# Antibody Fv variants against a ParE toxin

A helical surface that mixes hydrophobic side chains with glutamates and lysines poses a chemical problem: a binder has to cover the nonpolar parts without stranding charges away from water. Such was the site on the ParE toxin of the type II toxin-antitoxin system parDE from Flavobacterium nitrogenifigens. All structures and binding effects here were computed, and none was measured.

Target sequence: MNYKIIVSPIALTNIEEALEYYILKVSKKVALDFLNDYKKVYKALQINPFYQFHDTNYRYLPFKKFPYVAFFIVDELSKTVFLNAIFHTSQNPEKYPVR

Starting Fv: VH: EVQLVQSGAEVKKPGESLRISCKGSGYTFNKYKIEWVRQMPGKGLEWMGDIQPKNSNTNYSPSFQGHVTISADKSISTAYLQWSSLKASDTAMYYCARSQSSLFTYFQYWGQGTLVTVSS VL: DIVMTQTPLSLPVTPGEPASISCKSSQSVNEFLGVVNPFTWYLQKPGQSPQLLIYWEDFQASGVPDRFSGSGSGTDFTLKISRVEAEDVGVYYCQNGGSSNSTFGQGTKLEIK

Computed backbone of the complex, before any changes:
Amino acid sequence: MNYKIIVSPIALTNIEEALEYYILKVSKKVALDFLNDYKKVYKALQINPFYQFHDTNYRYLPFKKFPYVAFFIVDELSKTVFLNAIFHTSQNPEKYPVR
Amino acid sequence: EVQLVQSGAEVKKPGESLRISCKGSGYTFNKYKIEWVRQMPGKGLEWMGDIQPKNSNTNYSPSFQGHVTISADKSISTAYLQWSSLKASDTAMYYCARSQSSLFTYFQYWGQGTLVTVSS
Amino acid sequence: DIVMTQTPLSLPVTPGEPASISCKSSQSVNEFLGVVNPFTWYLQKPGQSPQLLIYWEDFQASGVPDRFSGSGSGTDFTLKISRVEAEDVGVYYCQNGGSSNSTFGQGTKLEIK
Repeated sequence: MNYKIIVSPIALTNIEEALEYYILKVSKKVALDFLNDYKKVYKALQINPFYQFHDTNYRYLPFKKFPYVAFFIVDELSKTVFLNAIFHTSQNPEKYPVR
Repeated sequence: EVQLVQSGAEVKKPGESLRISCKGSGYTFNKYKIEWVRQMPGKGLEWMGDIQPKNSNTNYSPSFQGHVTISADKSISTAYLQWSSLKASDTAMYYCARSQSSLFTYFQYWGQGTLVTVSS
Repeated sequence: DIVMTQTPLSLPVTPGEPASISCKSSQSVNEFLGVVNPFTWYLQKPGQSPQLLIYWEDFQASGVPDRFSGSGSGTDFTLKISRVEAEDVGVYYCQNGGSSNSTFGQGTKLEIK
């Protein structure tokens, strides 16, 4: 509630692709559970986004139930979180933000 | 920047045919659905149907099934809404919008609208 | 066939005061383990195309002020504006964004009184 979240086009695409994956390969129920897990991350970032750094520029927050990680930047002056990407933990490390 | 640009206003008579267009830019056109929405003068929004440009699959609202045709030409990133025979009751503003192909769809980007006037 | 019913249909508000718009669907869209359903809210300002406000029940669209929030469960959904400003005038629509054909509520016209 204290921070505004700006979801990048890349991050939104990442979430939509994960939802489509779970709908097609698992079930509608699991896809909805994923969306709930994402919602918890989104709300946590609104309340207190100062999670650990992945590298110099990017912070990260793992999802609780699903093997995904959110990568984001916090701008304290504007009270804004820039949610840059959502990656599956088994994805190639070269796709992660540079340390 | 994502944009949906619609064709210009049309003035038509009952019984005439019409095709209006919606051109998408700033994104990969065939990765998203295009939705069509009618707004009659002074009235609310009515969903008409959608198209997946990648495979040309369409879905229609029961209220519009058989009255309009939705199509797309992905080579020019353009979707179409077409009437073979217009009625006076087709007088309305018509919007296109971009949505996702998942079950959790929402209309993120909207065209500017095309005003269609059908009168004797 | 899902019917979306909005209340109120007309909403005069004093600037600076809160506003609340209700939307009910004729069928439950959160029957899947109480998961947040994918209801969506739009604002159509006078003379403009509709614009996305809230997606997936309570996610704010890009550029939407923090004073807008969504909530709900079962068949009952609410859009709240914590402090109405003059720029918020227009018609608000809820939408069912579930797995079936989309449907809109009738709209709620918000006016400054």

Numbering is sequential along each chain and follows no antibody scheme. Binder residues carry VH or VL; unprefixed residues are the target's.

## VL F59R

This substitution replaced a CDR-L2 phenylalanine that lay against Y38, K39 and Y42. The model expected binding to fall sharply, and the starting design remained the running best. The arginine variant could not be placed reliably. It probably suffered from losing an aromatic fit and bringing positive charge close to lysines.

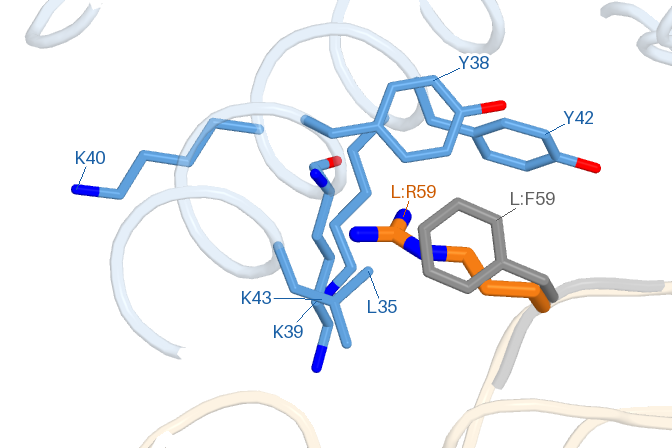
VL F59R laid onto the earlier design's pose near Y38, K39 and Y42, with the old side chain gray, the new one orange and target residues blue. Dashes in these pictures mark polar contacts in a single prediction; the discussion ignores those that don't recur across predictions.

## VL V36P

VL V36, in CDR-L1, only grazed L32 and L35. With proline there, predicted affinity held steady, and the substitution was not kept. Contact remained marginal, now with K28 and L32. New backbone hydrogen bonds, from VL V35 to K28 and VL W56 to K39, brought no evident advantage.

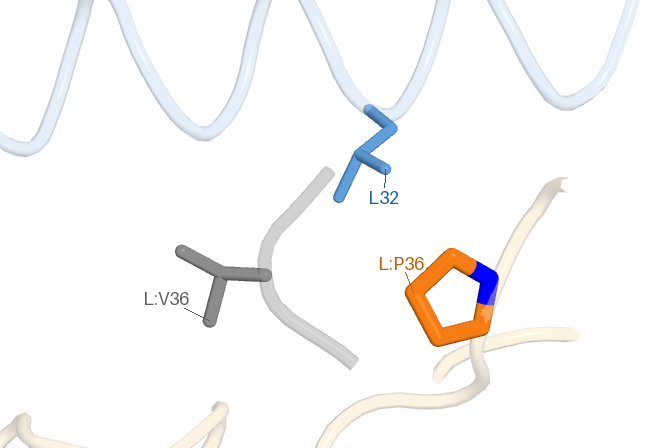
VL V36P near L32, with the old binder laid onto the new pose.

## VH Q100K

VH Q100, in CDR-H3, rested against E16 and hydrogen-bonded to it. For the lysine variant, predicted affinity improved, making it the running best. Lysine kept the contact without the hydrogen bond, while VL W56 gained a backbone hydrogen bond to K39. No salt bridge formed at the lysine, but its charge plausibly suited the acidic patch of E16, E17 and E20.

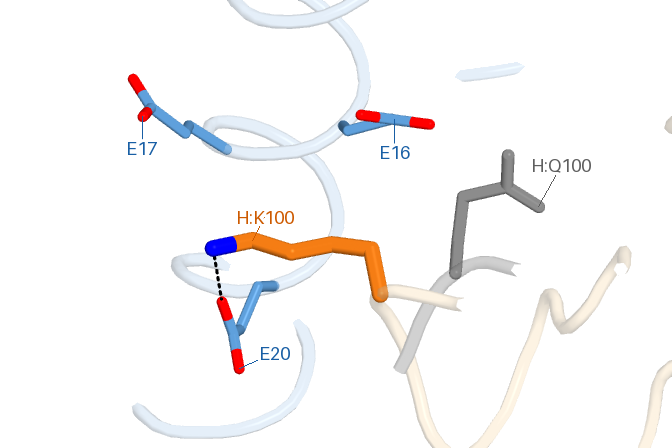
VH Q100K beside E16, E17 and E20.

## VL D58E

VL D58, in CDR-L2, formed a salt bridge with K39. Where it became glutamate, computed affinity dropped steeply, and the variant was set aside. No dependable pose emerged. Charge was conserved, so the extra methylene may have fitted poorly in this particular design, though the contacts offered no explanation.

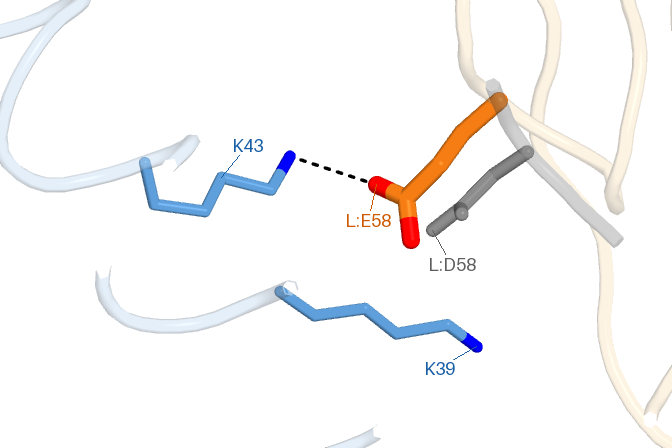
VL D58E beside K39 and K43.

## VH Y106A

VH Y106, in CDR-H3, hydrogen-bonded to E16. The alanine variant was predicted to bind far more loosely than the running best and was discarded. Its placement was uncertain. Alanine removed both the hydroxyl and a ring that may have supported the loop, and either loss could have mattered.

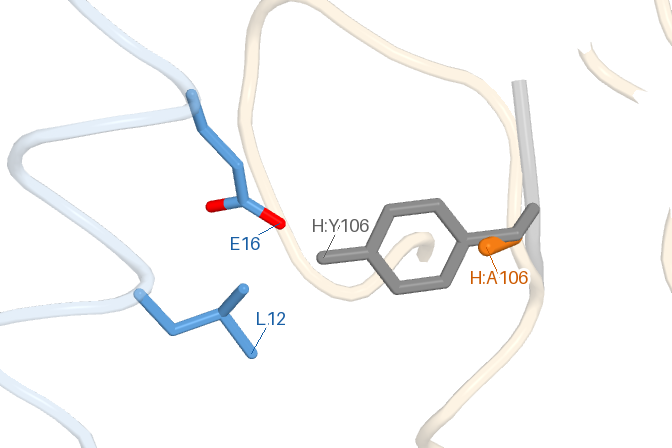
VH Y106A laid onto the earlier design's pose, near L12 and E16.

## VH S101A

VH S101, in CDR-H3, lightly brushed I23. The model expected binding to fall with alanine, so serine stayed. Alanine made only faint contact with E20, and VL N37 gained a hydrogen bond to K28. Perhaps a methyl group was too small to repay the lost hydroxyl.

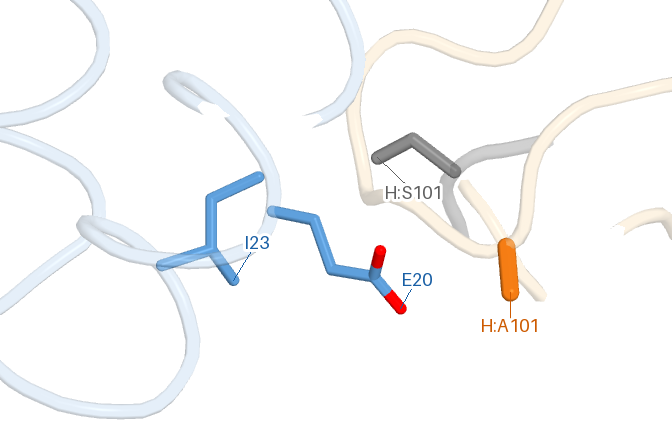
VH S101A near E20 and I23.

## VL G34D

VL G34, in CDR-L1, had no stable contact with the target. With aspartate in its place, predicted affinity rose, giving a new running best.

The aspartate merely skimmed N36, but VL F32 now met K29 and L32, and VL V36 settled against L35. K39 lost its backbone hydrogen bond with VL W56 and a salt bridge with VL E57. Replacing flexible glycine may have favored a loop shape that presented its hydrophobic neighbors better.

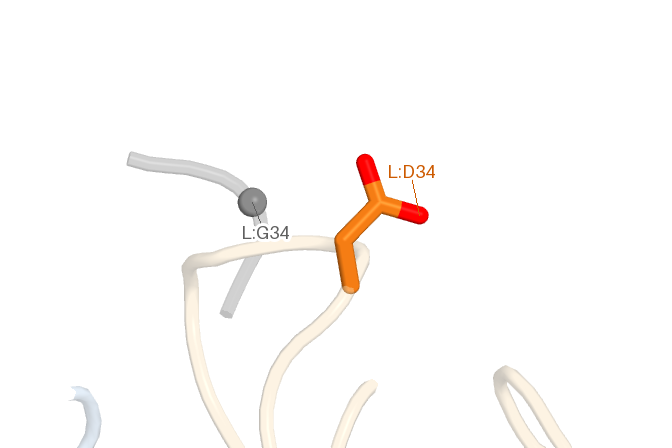
VL G34D with the old binder laid onto the new pose and no target residue close enough to draw.

## VL V36L

VL V36 now lay against L35, N36 and K39. For the leucine variant, modelled affinity was essentially unchanged, and valine was retained. Leucine reached L35 and K39 but not N36, suggesting that extra bulk was tolerated without being useful.

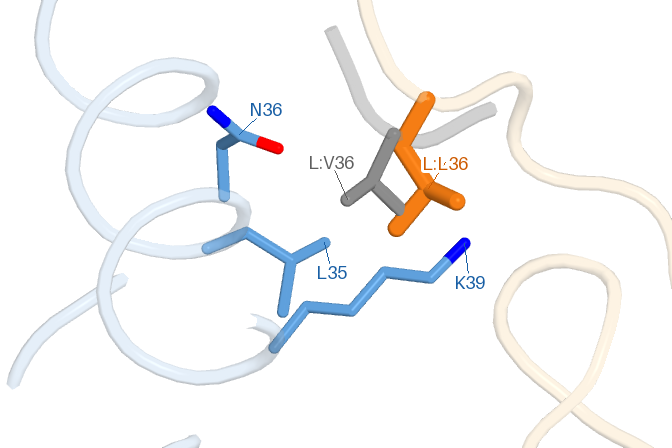
VL V36L beside L35, N36 and K39.

## VL N30S, VL V35D and VL D58E

In CDR-L1, VL N30 grazed K28 and L32, and VL V35 sat against L32; VL D58 had salt bridges to K39 and K43. Where the three substitutions were made together, predicted affinity climbed, and all were carried forward.

VL S30 had no lasting contact, VL D35 brushed N36, and VL E58 kept the salt bridges while also lying along K39. VH S102 gained side-chain and backbone hydrogen bonds to E20, and the VL V36 backbone bonded to N36, although VH F104 left A31. No single substitution could be credited. Since VL D58E alone had fared badly in an earlier design, its effect apparently depended on its surroundings.

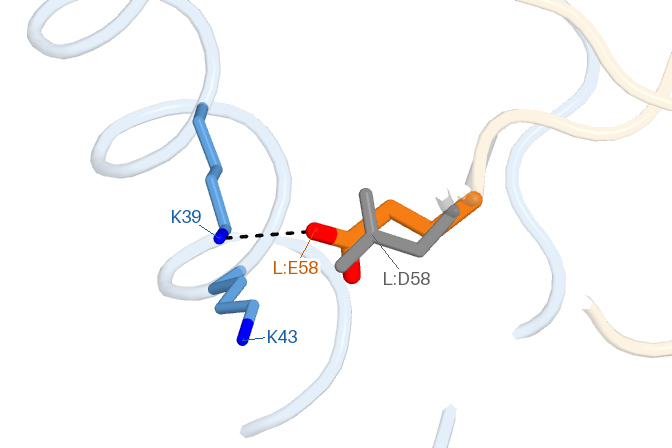
VL D58E beside K39 and K43.

## VL N37A

VL N37, in CDR-L1, made no consistent target contact. The alanine variant was predicted to be on par with the running best and was not adopted. Alanine did not engage the target either, so this side chain probably contributed little.

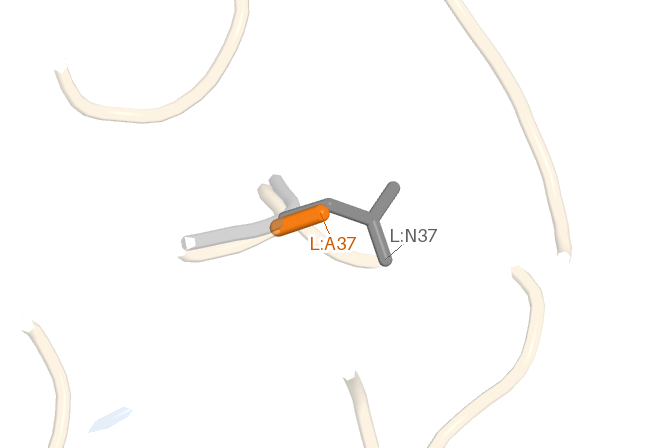
VL N37A, with no target residue near enough to draw.

## VL D35W

VL D35 made only light contact with N36. For tryptophan, the model expected weaker binding, and aspartate stayed. The indole lay against K29 and L32, while VH F104 reached A31 and VL W56 reached L12. However, the hydrogen bonds from VH S102 to E20 and VL V36 to N36 disappeared. The bulky ring may have shifted the fit at the expense of polar pairing.

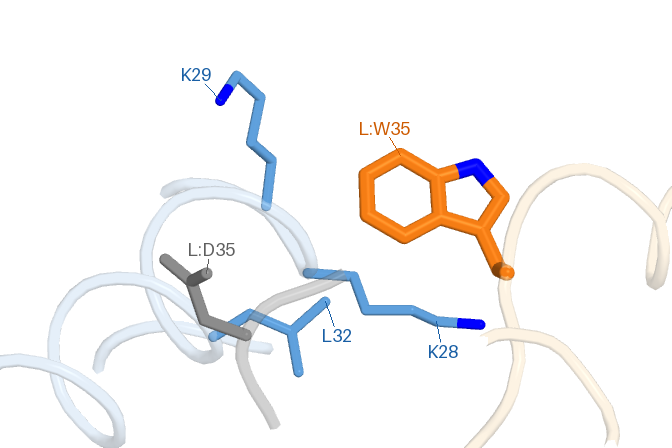
VL D35W near K28, K29 and L32, with the old binder laid onto the new pose.

## VH K100S

VH K100 stretched along E16 and E17. With serine there, predicted affinity fell, leaving the running best unchanged. Serine scarcely reached E16, VH S102 switched its hydrogen bonding from E20 to E16, and VH F104 lost L19. New contacts with L32 and K4 elsewhere apparently could not offset the loss of length and charge.

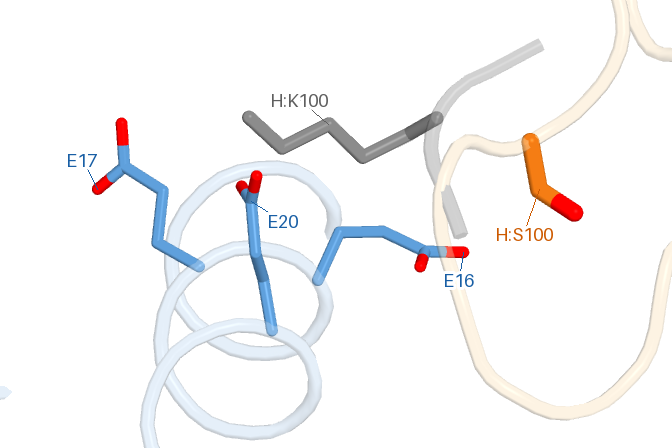
VH K100S beside E16, E17 and E20.

## VH K100L

The same lysine, lying against E16 and E17, was next replaced by leucine. Computed affinity declined, and lysine was kept. Leucine still met E16, but VH F104 traded L35 for A31, and VL V36 lost both its bond to N36 and its contact with K39. Nonpolar bulk seemed a poor stand-in for charge among glutamates.

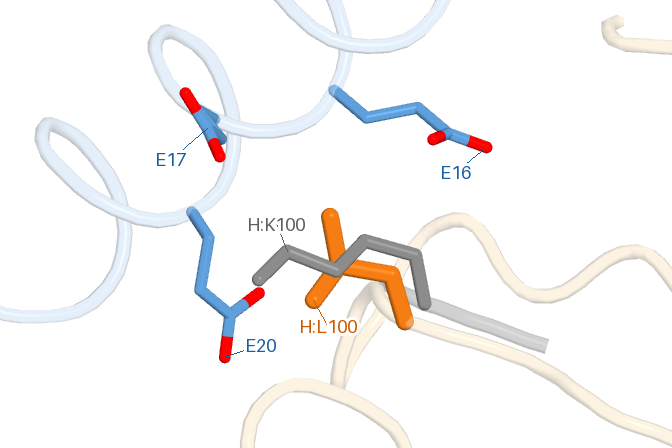
VH K100L beside E16, E17 and E20.

## VH K100R, VH S102R and VH Q108D

In CDR-H3, VH K100 contacted E16 and E17, VH S102 hydrogen-bonded to E20, and VH Q108 grazed L12 and E16. Where all three were replaced, predicted affinity slipped, and none of the substitutions was kept.

VH R100 touched E16 and formed a salt bridge with E20, and VL W56 also reached E16. VH R102 only brushed L24, and VH D108 made no regular contact. Lost hydrogen bonds or an added acid near E16 could have been responsible, but the effects could not be separated.

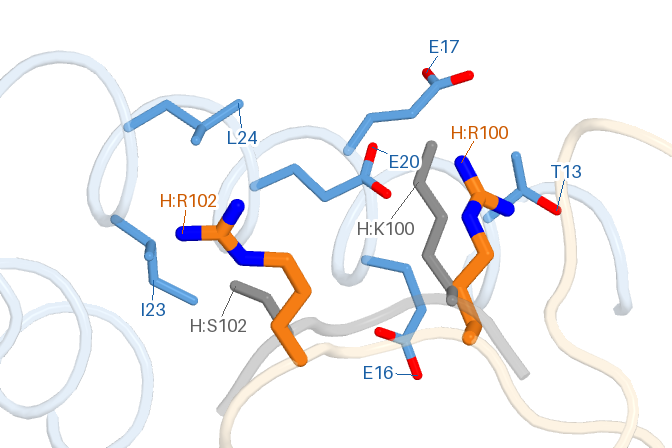
VH K100R and VH S102R near E16, E17, E20, I23 and L24.

## VH F104I

VH F104, in CDR-H3, covered L19, I23, L32 and L35. The isoleucine variant was predicted to bind much more weakly than the running best and was dropped. Isoleucine reached only I23 and L32, and the hydrogen bonds from VH S102 to E20 and VL V36 to N36 vanished, although VH K100 gained a salt bridge to E20. The smaller, branched side chain probably could not span this hydrophobic patch.

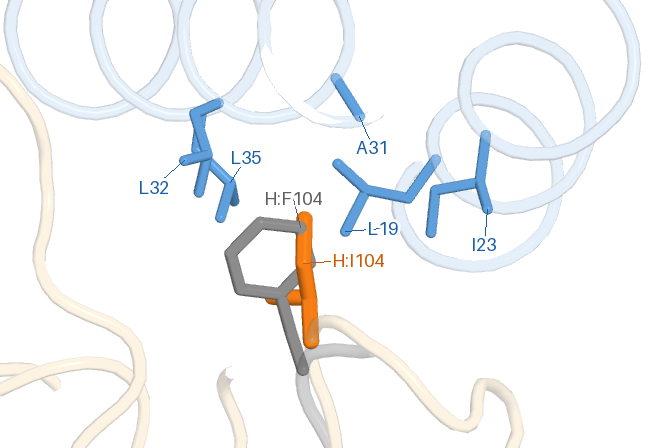
VH F104I among L19, I23, A31, L32 and L35.

## VH S101V

VH S101 made glancing contact with L19, E20 and I23. For valine, the model expected binding to rise, and this variant became the running best.

Valine nestled against E16 and L19. VH K100 formed a salt bridge with E20, VH F104 regained A31, and the VL G98 backbone hydrogen-bonded to K28. VH S102 lost its bonds to E20, and VH L103 left I23. Unlike alanine in an earlier design, valine was apparently large enough to fill the space beside L19.

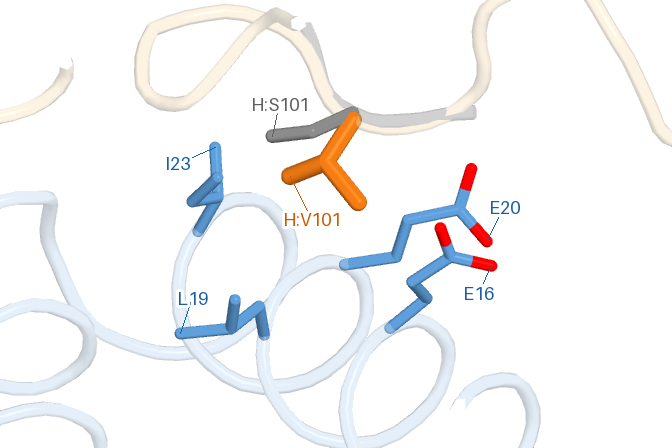
VH S101V beside E16, L19, E20 and I23.

## The resulting design

The overall best carried VH Q100K and VH S101V, together with VL N30S, VL G34D, VL V35D and VL D58E. It was predicted to bind far better than the starting design, with a confidently modelled interface.

Final Fv: VH: EVQLVQSGAEVKKPGESLRISCKGSGYTFNKYKIEWVRQMPGKGLEWMGDIQPKNSNTNYSPSFQGHVTISADKSISTAYLQWSSLKASDTAMYYCARSKVSLFTYFQYWGQGTLVTVSS VL: DIVMTQTPLSLPVTPGEPASISCKSSQSVSEFLDDVNPFTWYLQKPGQSPQLLIYWEEFQASGVPDRFSGSGSGTDFTLKISRVEAEDVGVYYCQNGGSSNSTFGQGTKLEIK

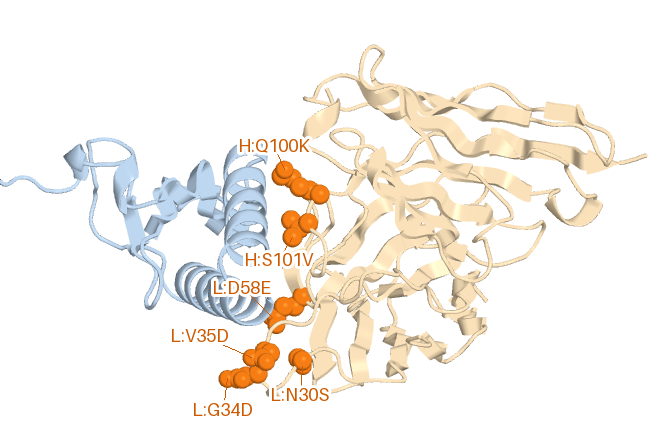
The whole final complex, with the target pale blue, the binder pale orange and side chains that differ from the start shown as orange spheres.

## What this target wants from a binder

The predictions favored aromatic residues on the exposed helical faces: VH F104 over I23, A31, L32 and L35, and VL F59 against Y38, K39 and Y42. VL W56 covered L12, I15, L19 and L35, though it was never varied. Between these rings and the glutamates, the branched nonpolar VH V101 suited the edge of L19.

Around that core, the predictions favored complementary polar groups: VH K100 at the acidic patch, VH Y106 bonding to E16, and an acid at VL 58 facing K39 and K43, with the preferred length apparently depending on context. In CDR-L1, aspartate was favored over glycine at VL 34, whereas VL 36 and VL 37 tolerated the substitutions tried.

The changes to avoid, by these predictions, were replacing the tested aromatic anchors, putting serine or leucine at VH 100, alanine at VH 101, or tryptophan at VL 35. A new salt bridge or extra contact did not by itself mean better predicted binding.